# Designing a nanobody against a phosphotransferase IIB component

The target is the lichenan-specific phosphotransferase enzyme IIB component from Eubacteriales: MYNIVLCCVSAVSSSVMVTKIKEACTRDNIKALVWSIGEAGLDLAWSEADVIMLTPQVRHLESKLKERQDRRIPVAVISDKDFAAMDGDAVLKQAIQLIEESKK

The starting binder is a nanobody: QVQLVESGGGLVQAGDSLRLSCAASGRTSSDDITGWFRQALGKEREFVAVIIPRIGLRYYTDSVKGRFTISRDNAKNTVYLQMNSLKPEDTAVYYCARPERPKLGRIREPENYAYWGQGTQVTVSS

Here is the predicted structure of the unmutated complex.
Amino acid sequence: MYNIVLCCVSAVSSSVMVTKIKEACTRDNIKALVWSIGEAGLDLAWSEADVIMLTPQVRHLESKLKERQDRRIPVAVISDKDFAAMDGDAVLKQAIQLIEESKK
Amino acid sequence: QVQLVESGGGLVQAGDSLRLSCAASGRTSSDDITGWFRQALGKEREFVAVIIPRIGLRYYTDSVKGRFTISRDNAKNTVYLQMNSLKPEDTAVYYCARPERPKLGRIREPENYAYWGQGTQVTVSS
């Protein structure tokens, strides 16, 4: 099961993108937990997440999160194009590629 | 409820190419996830490649990246593995596999695949 966490300015501000990713998972029969947090929730999410996907509004967090040493998980920023389109398929594809690459 | 049949294996020289086919019958869809695995003599079955057509994902194990290409022909309900620049270490029985709905966990793990073909032997001599 993939544990996919979106991080935005707040958990509510990314709810449409979370829904689109969940719909993509359902269509492909992919077992995933998809949920969102604000920056304040990152410490709790870190122990559970397989990937952190940052929305463009919080792209400044990428370097800080990639430097954490207590548990290494992939972090990436959703492109402006994919976020503006609310493209759940594109974000799901990116998330899976990151998780699988981290497990080699 | 799904049957998978691999074909296209054979004996070739290092540097040669082969194209494997995975023909599916039964309950099938153009969006079906298909993985390729291989098992060398005395080794565990290992992941090679996967295609998730609906989201356009194609993912490969590192040892085959740039040499192998997975693709799908929707009209024939067939998934292909084009294997270029073959090496002796690619020698194995190659299997195609599909997950059972509604569950796929991690795409490289064989335990997440329910339907398997009988396999096709690929032998690459030096």

The site combines helical target residues, including Asp28 and a stretch from Asp89 to Lys103, with loop residues such as Tyr2 and Asn29 to Lys31. The binder's CDR2 loop lies against the helices, while CDR3 reaches the loops and target Glu100. Numbering is sequential along each chain and follows no antibody scheme.

All structures and outcomes here are computed predictions, plausible but untested by experiment.

## 1. I55L

Q: Binder Ile55, in CDR2, rests against target Asp89, Leu92 and Lys93. What happens when I55L moves its branch point?

A: Predicted affinity falls sharply, and the binder cannot be placed reliably. This patch may need isoleucine's particular shape as well as its hydrophobicity.

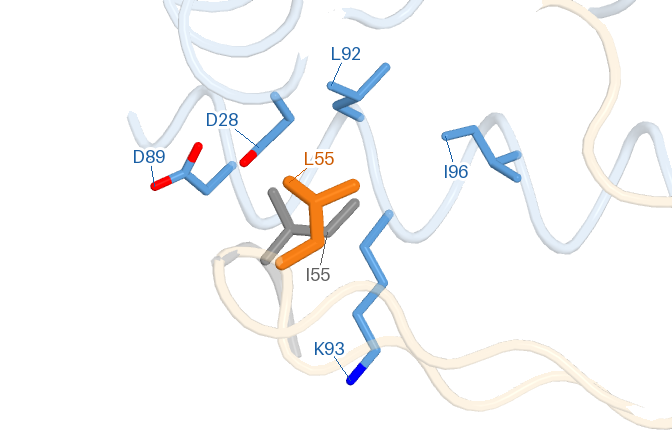
I55L beside target Asp89, Leu92 and Lys93, with the old side chain gray, the new one orange and target residues blue. Dashes in these pictures mark polar contacts in a single prediction; only those that persist from model to model count as bonds in the text.

## 2. I107Y

Q: In CDR3, binder Ile107 touches target Glu100, and its backbone hydrogen-bonds to that residue and target Tyr2. How does I107Y fare?

A: The calculation strongly disfavors it and yields no dependable binding arrangement. The ring may be too bulky where the backbone approaches the target so closely.

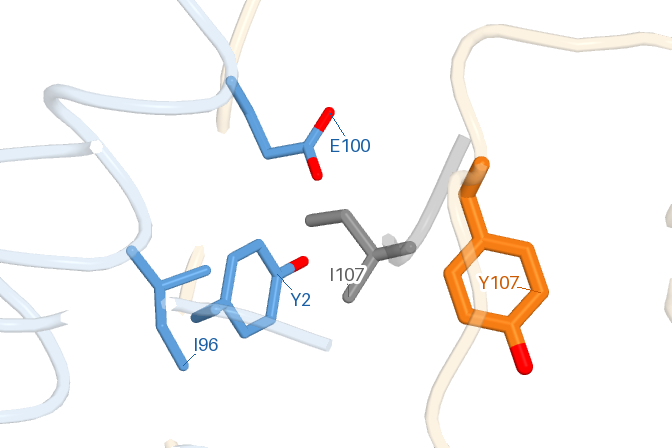
I107Y with target Tyr2, Ile96 and Glu100.

## 3. I107T

Q: I107T puts a smaller, polar residue at the same position, beside target Tyr2 and Glu100. What follows?

A: Predicted binding drops steeply, again leaving the complex uncertain. Threonine branches like isoleucine, which suggests that nonpolar bulk matters too.

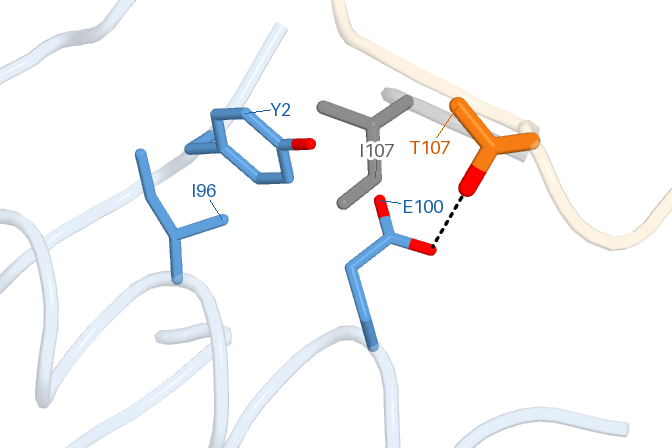
I107T with target Tyr2, Ile96 and Glu100.

## 4. K103F

Q: Binder Lys103, in CDR3, only grazes target Asn29. What does K103F do?

A: Predicted affinity rises, making this the best design so far. Phe103 meets target Ile30 and pairs its backbone with those of target Asn29 and Lys31. Binder Leu104 trades its backbone bond to Lys31 for packing, while binder Ile33 and Pro102 gain contacts with target Ile30 and Lys31, respectively. A hydrophobic residue probably helps seat CDR3 against this loop.

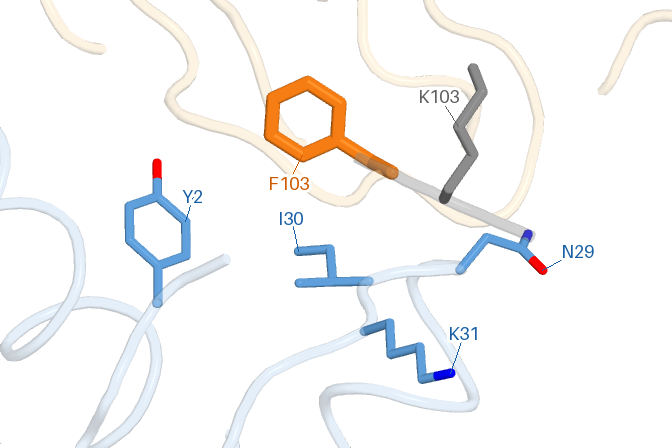
K103F near target Tyr2, Asn29, Ile30 and Lys31.

## 5. R54S

Q: With K103F carried forward, binder Arg54 in CDR2 forms a salt bridge with target Asp28 but also lies against the positively charged target Arg27. Which way does R54S tip the balance?

A: It is predicted to diminish binding greatly. Ser54 hydrogen-bonds to Asp28, but losing the salt bridge and packing apparently outweighs any relief from repulsion.

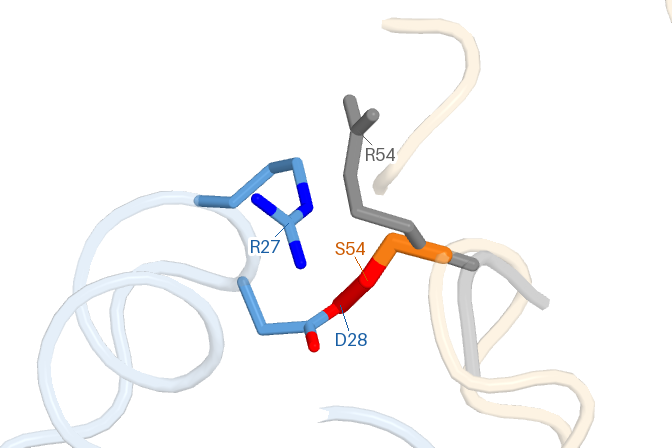
R54S beside target Arg27 and Asp28.

## 6. R106Y

Q: Binder Arg106, in CDR3, now makes a salt bridge with target Asp50. What comes of exchanging charge for a ring through R106Y?

A: The calculation favors this variant, which becomes the best design so far. Tyr106 nestles against target Tyr2, Ile99 and Lys103. Binder Tyr59 gains a hydrogen bond to target Glu101, and binder Arg108 adds a backbone bond to target Glu100 and contact with target Lys104. Aromatic packing seems worth more here than the ion pair.

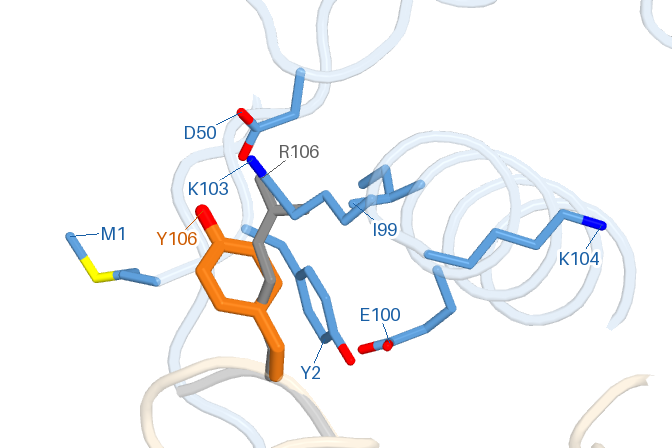
R106Y among target Tyr2, Asp50, Ile99 and Lys103.

## 7. L57D

Q: The design now carries K103F+R106Y. Its CDR2 residue Leu57 lies across target Lys93, Ile96 and Gln97. How does L57D compare?

A: Predicted affinity plunges, and no trustworthy complex emerges. Despite the nearby lysine, pressing a charge against Ile96 is probably costly.

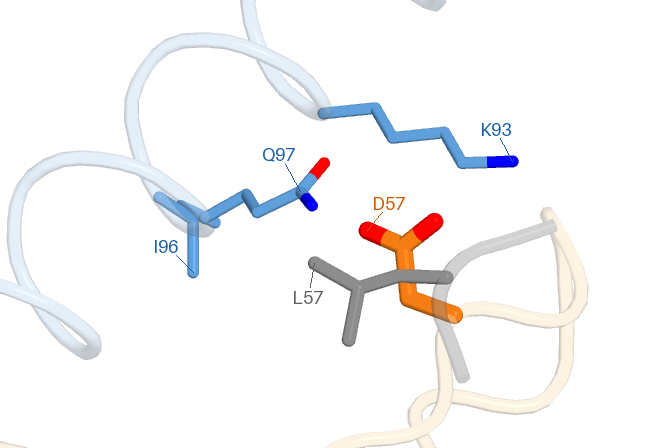
L57D facing target Lys93, Ile96 and Gln97.

## 8. D32N+L104A

Q: Binder Asp32, in CDR1, has no lasting target contact, while Leu104, in CDR3, leans on target Lys31. What is the effect of D32N+L104A?

A: The pair is predicted to boost binding, and both edits join the best design so far. Asn32 still has no steady partner, whereas Ala104 bonds backbone to backbone with target Met1. Binder Arg54 also gains a hydrogen bond to the backbone of target Ala24. A smaller side chain may let CDR3 settle closer, but neither edit can be credited alone.

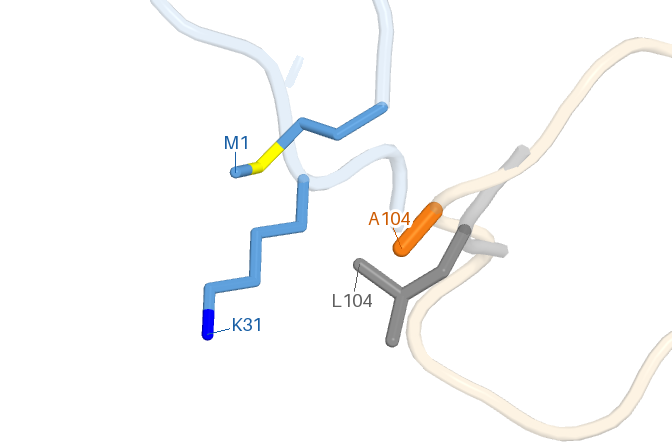
L104A with target Met1 and Lys31.

## 9. Y106K

Q: Binder Tyr106 contacts target Tyr2, Ile99 and Lys103. Where does Y106K lead?

A: The variant is disfavored by the calculation. Of those partners, Lys106 keeps only target Lys103, whose charge it shares. Lost ring packing and repulsion are the likely costs.

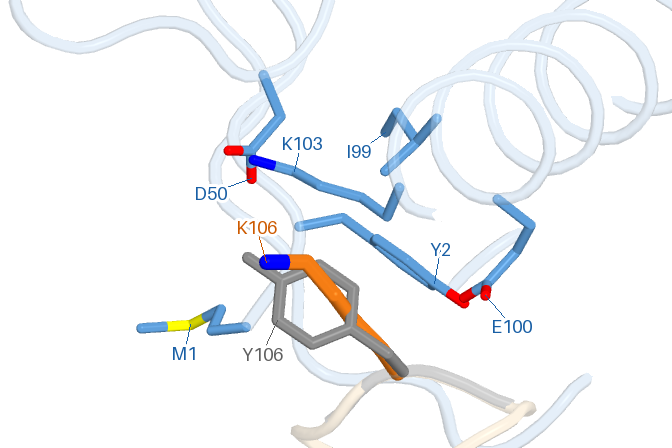
Y106K among target Tyr2, Ile99 and Lys103.

## 10. Y106Q+R108D

Q: In CDR3, binder Arg108 holds target Glu100 through a salt bridge and hydrogen bonds, and touches target Lys103 and Lys104. What if Y106Q+R108D replaces both it and the ring lying against target Tyr2, Ile99 and Lys103?

A: A large fall in predicted affinity results. Gln106 touches only target Lys103, Asp108 sets a negative charge beside Glu100, and binder Tyr59 loses its hydrogen bonds to target Glu101. Charge reversal and lost packing could both contribute.

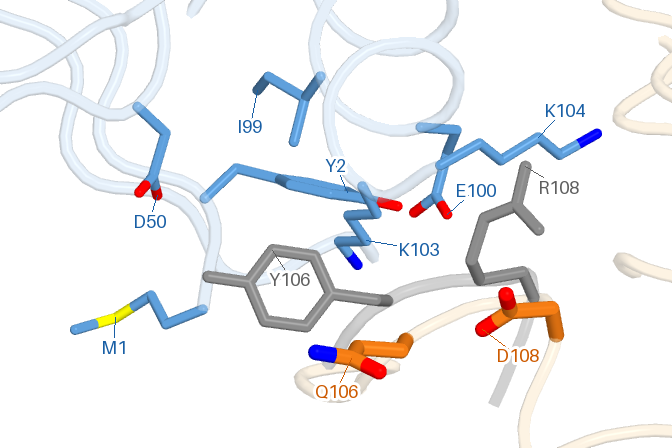
Y106Q+R108D near target Tyr2, Ile99, Glu100, Lys103 and Lys104.

## 11. Y106R+I107V

Q: Binder Tyr106 covers target Tyr2, Ile99 and Lys103, and neighboring Ile107 bonds through its backbone to target Tyr2 and Glu100. How does Y106R+I107V perform?

A: Predicted affinity falls. Val107 preserves isoleucine's contacts, while Arg106 touches target Glu100 and Lys103 but misses Tyr2 and Ile99. The missing ring is a plausible cause, although the edits are not separated here.

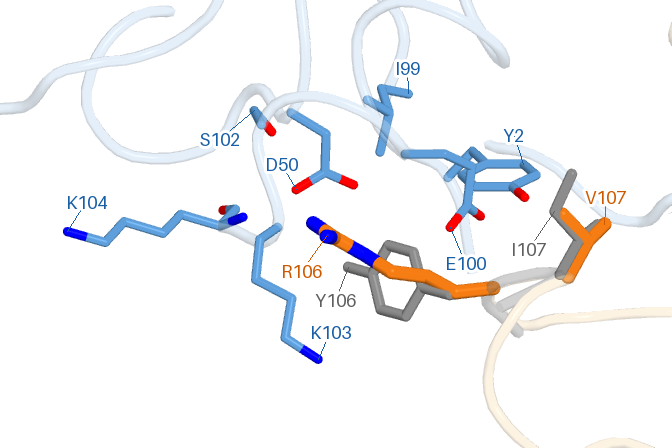
Y106R+I107V beside target Tyr2, Ile99, Glu100 and Lys103.

## 12. R54S

Q: Binder Arg54, still against target Arg27, now forms salt bridges with target Asp28 and Asp89 and bonds to the backbone of target Ala24. What does R54S do in this setting?

A: The calculation disfavors it, less severely than before. Serine offers only a hydrogen bond to Asp28 and is presumably too short to span arginine's partners.

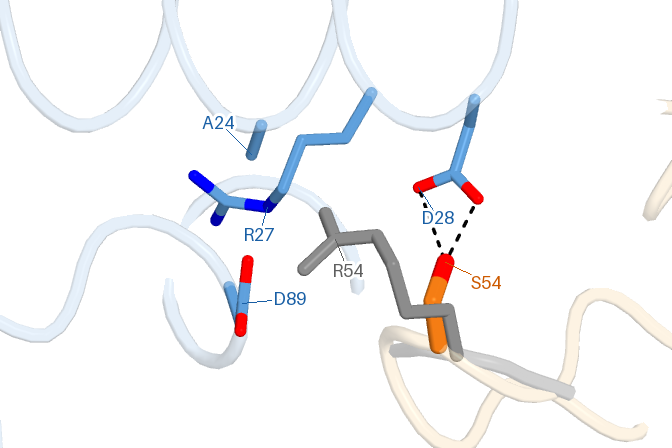
R54S with target Ala24, Arg27, Asp28 and Asp89.

## 13. I33V+L57I

Q: Binder Ile33, in CDR1, touches target Ile30, and binder Leu57 spans target Lys93, Ile96 and Gln97. What results from I33V+L57I?

A: Together they are predicted to diminish binding. Val33 has no steady contact, and Ile57 no longer reaches Gln97. Either loss of reach could be responsible.

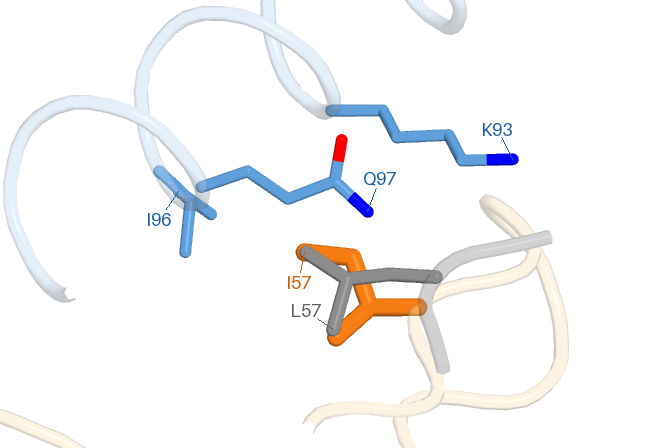
L57I facing target Lys93, Ile96 and Gln97.

## 14. G105Y

Q: Binder Gly105, in CDR3, just brushes target Met1 and Tyr2. What happens when G105Y adds a side chain?

A: Computed affinity declines. The backbone of Tyr105 bonds to target Tyr2, but binder Ile107 loses its own bond to that residue, and binder Phe103 loses contact with it. Glycine may permit a loop shape that serves its neighbors.

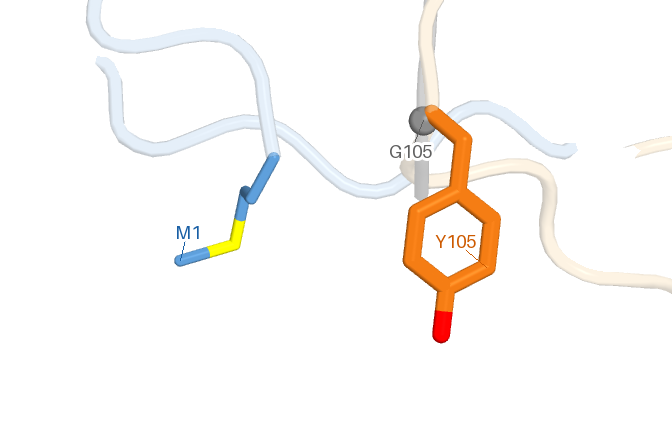
G105Y near target Met1.

## 15. F103I

Q: Binder Phe103 now touches target Tyr2 and pairs backbones with target Asn29 and Lys31. How does F103I compare?

A: Predicted affinity is essentially unchanged, and the best design so far keeps phenylalanine. Ile103 retains the backbone bonds and contacts target Ile30, suggesting that a hydrophobic residue here need not be aromatic.

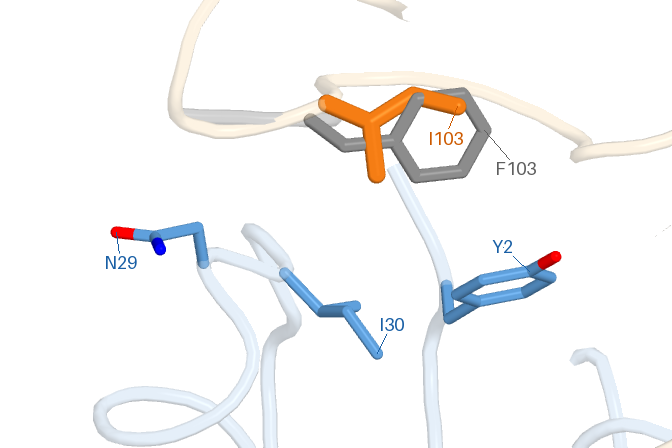
F103I beside target Tyr2, Asn29 and Ile30.

## 16. L57Y

Q: L57Y places a ring where binder Leu57 meets target Lys93, Ile96 and Gln97. What is the result?

A: The edit is disfavored by the calculation. Tyr57 keeps those contacts and adds a hydrogen bond to Gln97, but binder Tyr59, Ile107 and Arg108 lose hydrogen bonds to target Glu101, Tyr2 and Glu100, respectively. The extra bulk may shift the wider interface.

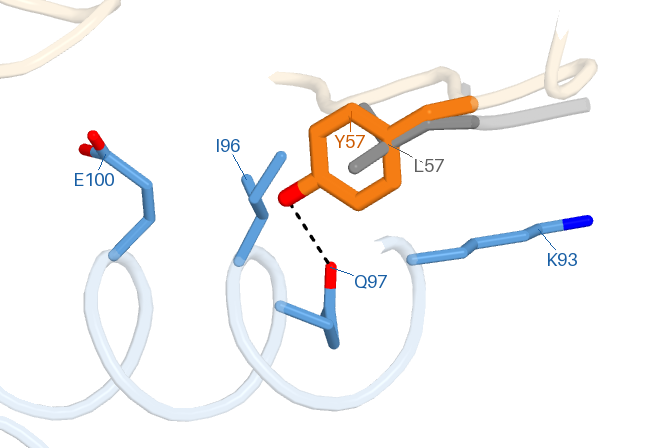
L57Y with target Lys93, Ile96, Gln97 and Glu100.

## What the target wants

The best design overall carries D32N+K103F+L104A+R106Y and is strongly favored over the start by the calculation: QVQLVESGGGLVQAGDSLRLSCAASGRTSSDNITGWFRQALGKEREFVAVIIPRIGLRYYTDSVKGRFTISRDNAKNTVYLQMNSLKPEDTAVYYCARPERPFAGYIREPENYAYWGQGTQVTVSS

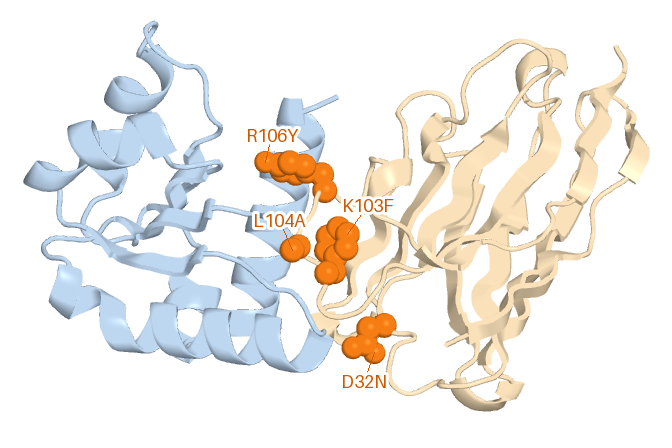
The final complex, with the target pale blue, the binder pale orange and side chains that differ from the start as orange spheres.

In the binder's CDR2, the predictions favor a long, positive Arg54 reaching target Asp28 and Asp89, with closely fitting aliphatic Ile55 and Leu57 along the helix. Binder Tyr59 and framework Asp62 and Lys65 add polar contacts around target Glu101 and Lys104, though no variant tests them.

In CDR3, they favor hydrophobic phenylalanine or isoleucine at 103, glycine at 105, tyrosine at 106 and isoleucine at 107. Binder Arg108 suits target Glu100 and binder Ala104 pairs with target Met1, but the evidence for these, as for binder Asn32 and Ile33, comes from combined edits.

The predictions argue against shortening binder residue 54 to serine, reshaping 55, putting an acid or a ring at 57, replacing the ring at 106 with a positive side chain, or making 107 bulky or polar. They also suggest that a new local hydrogen bond is a poor bargain when it disturbs the backbone bonds of CDR3.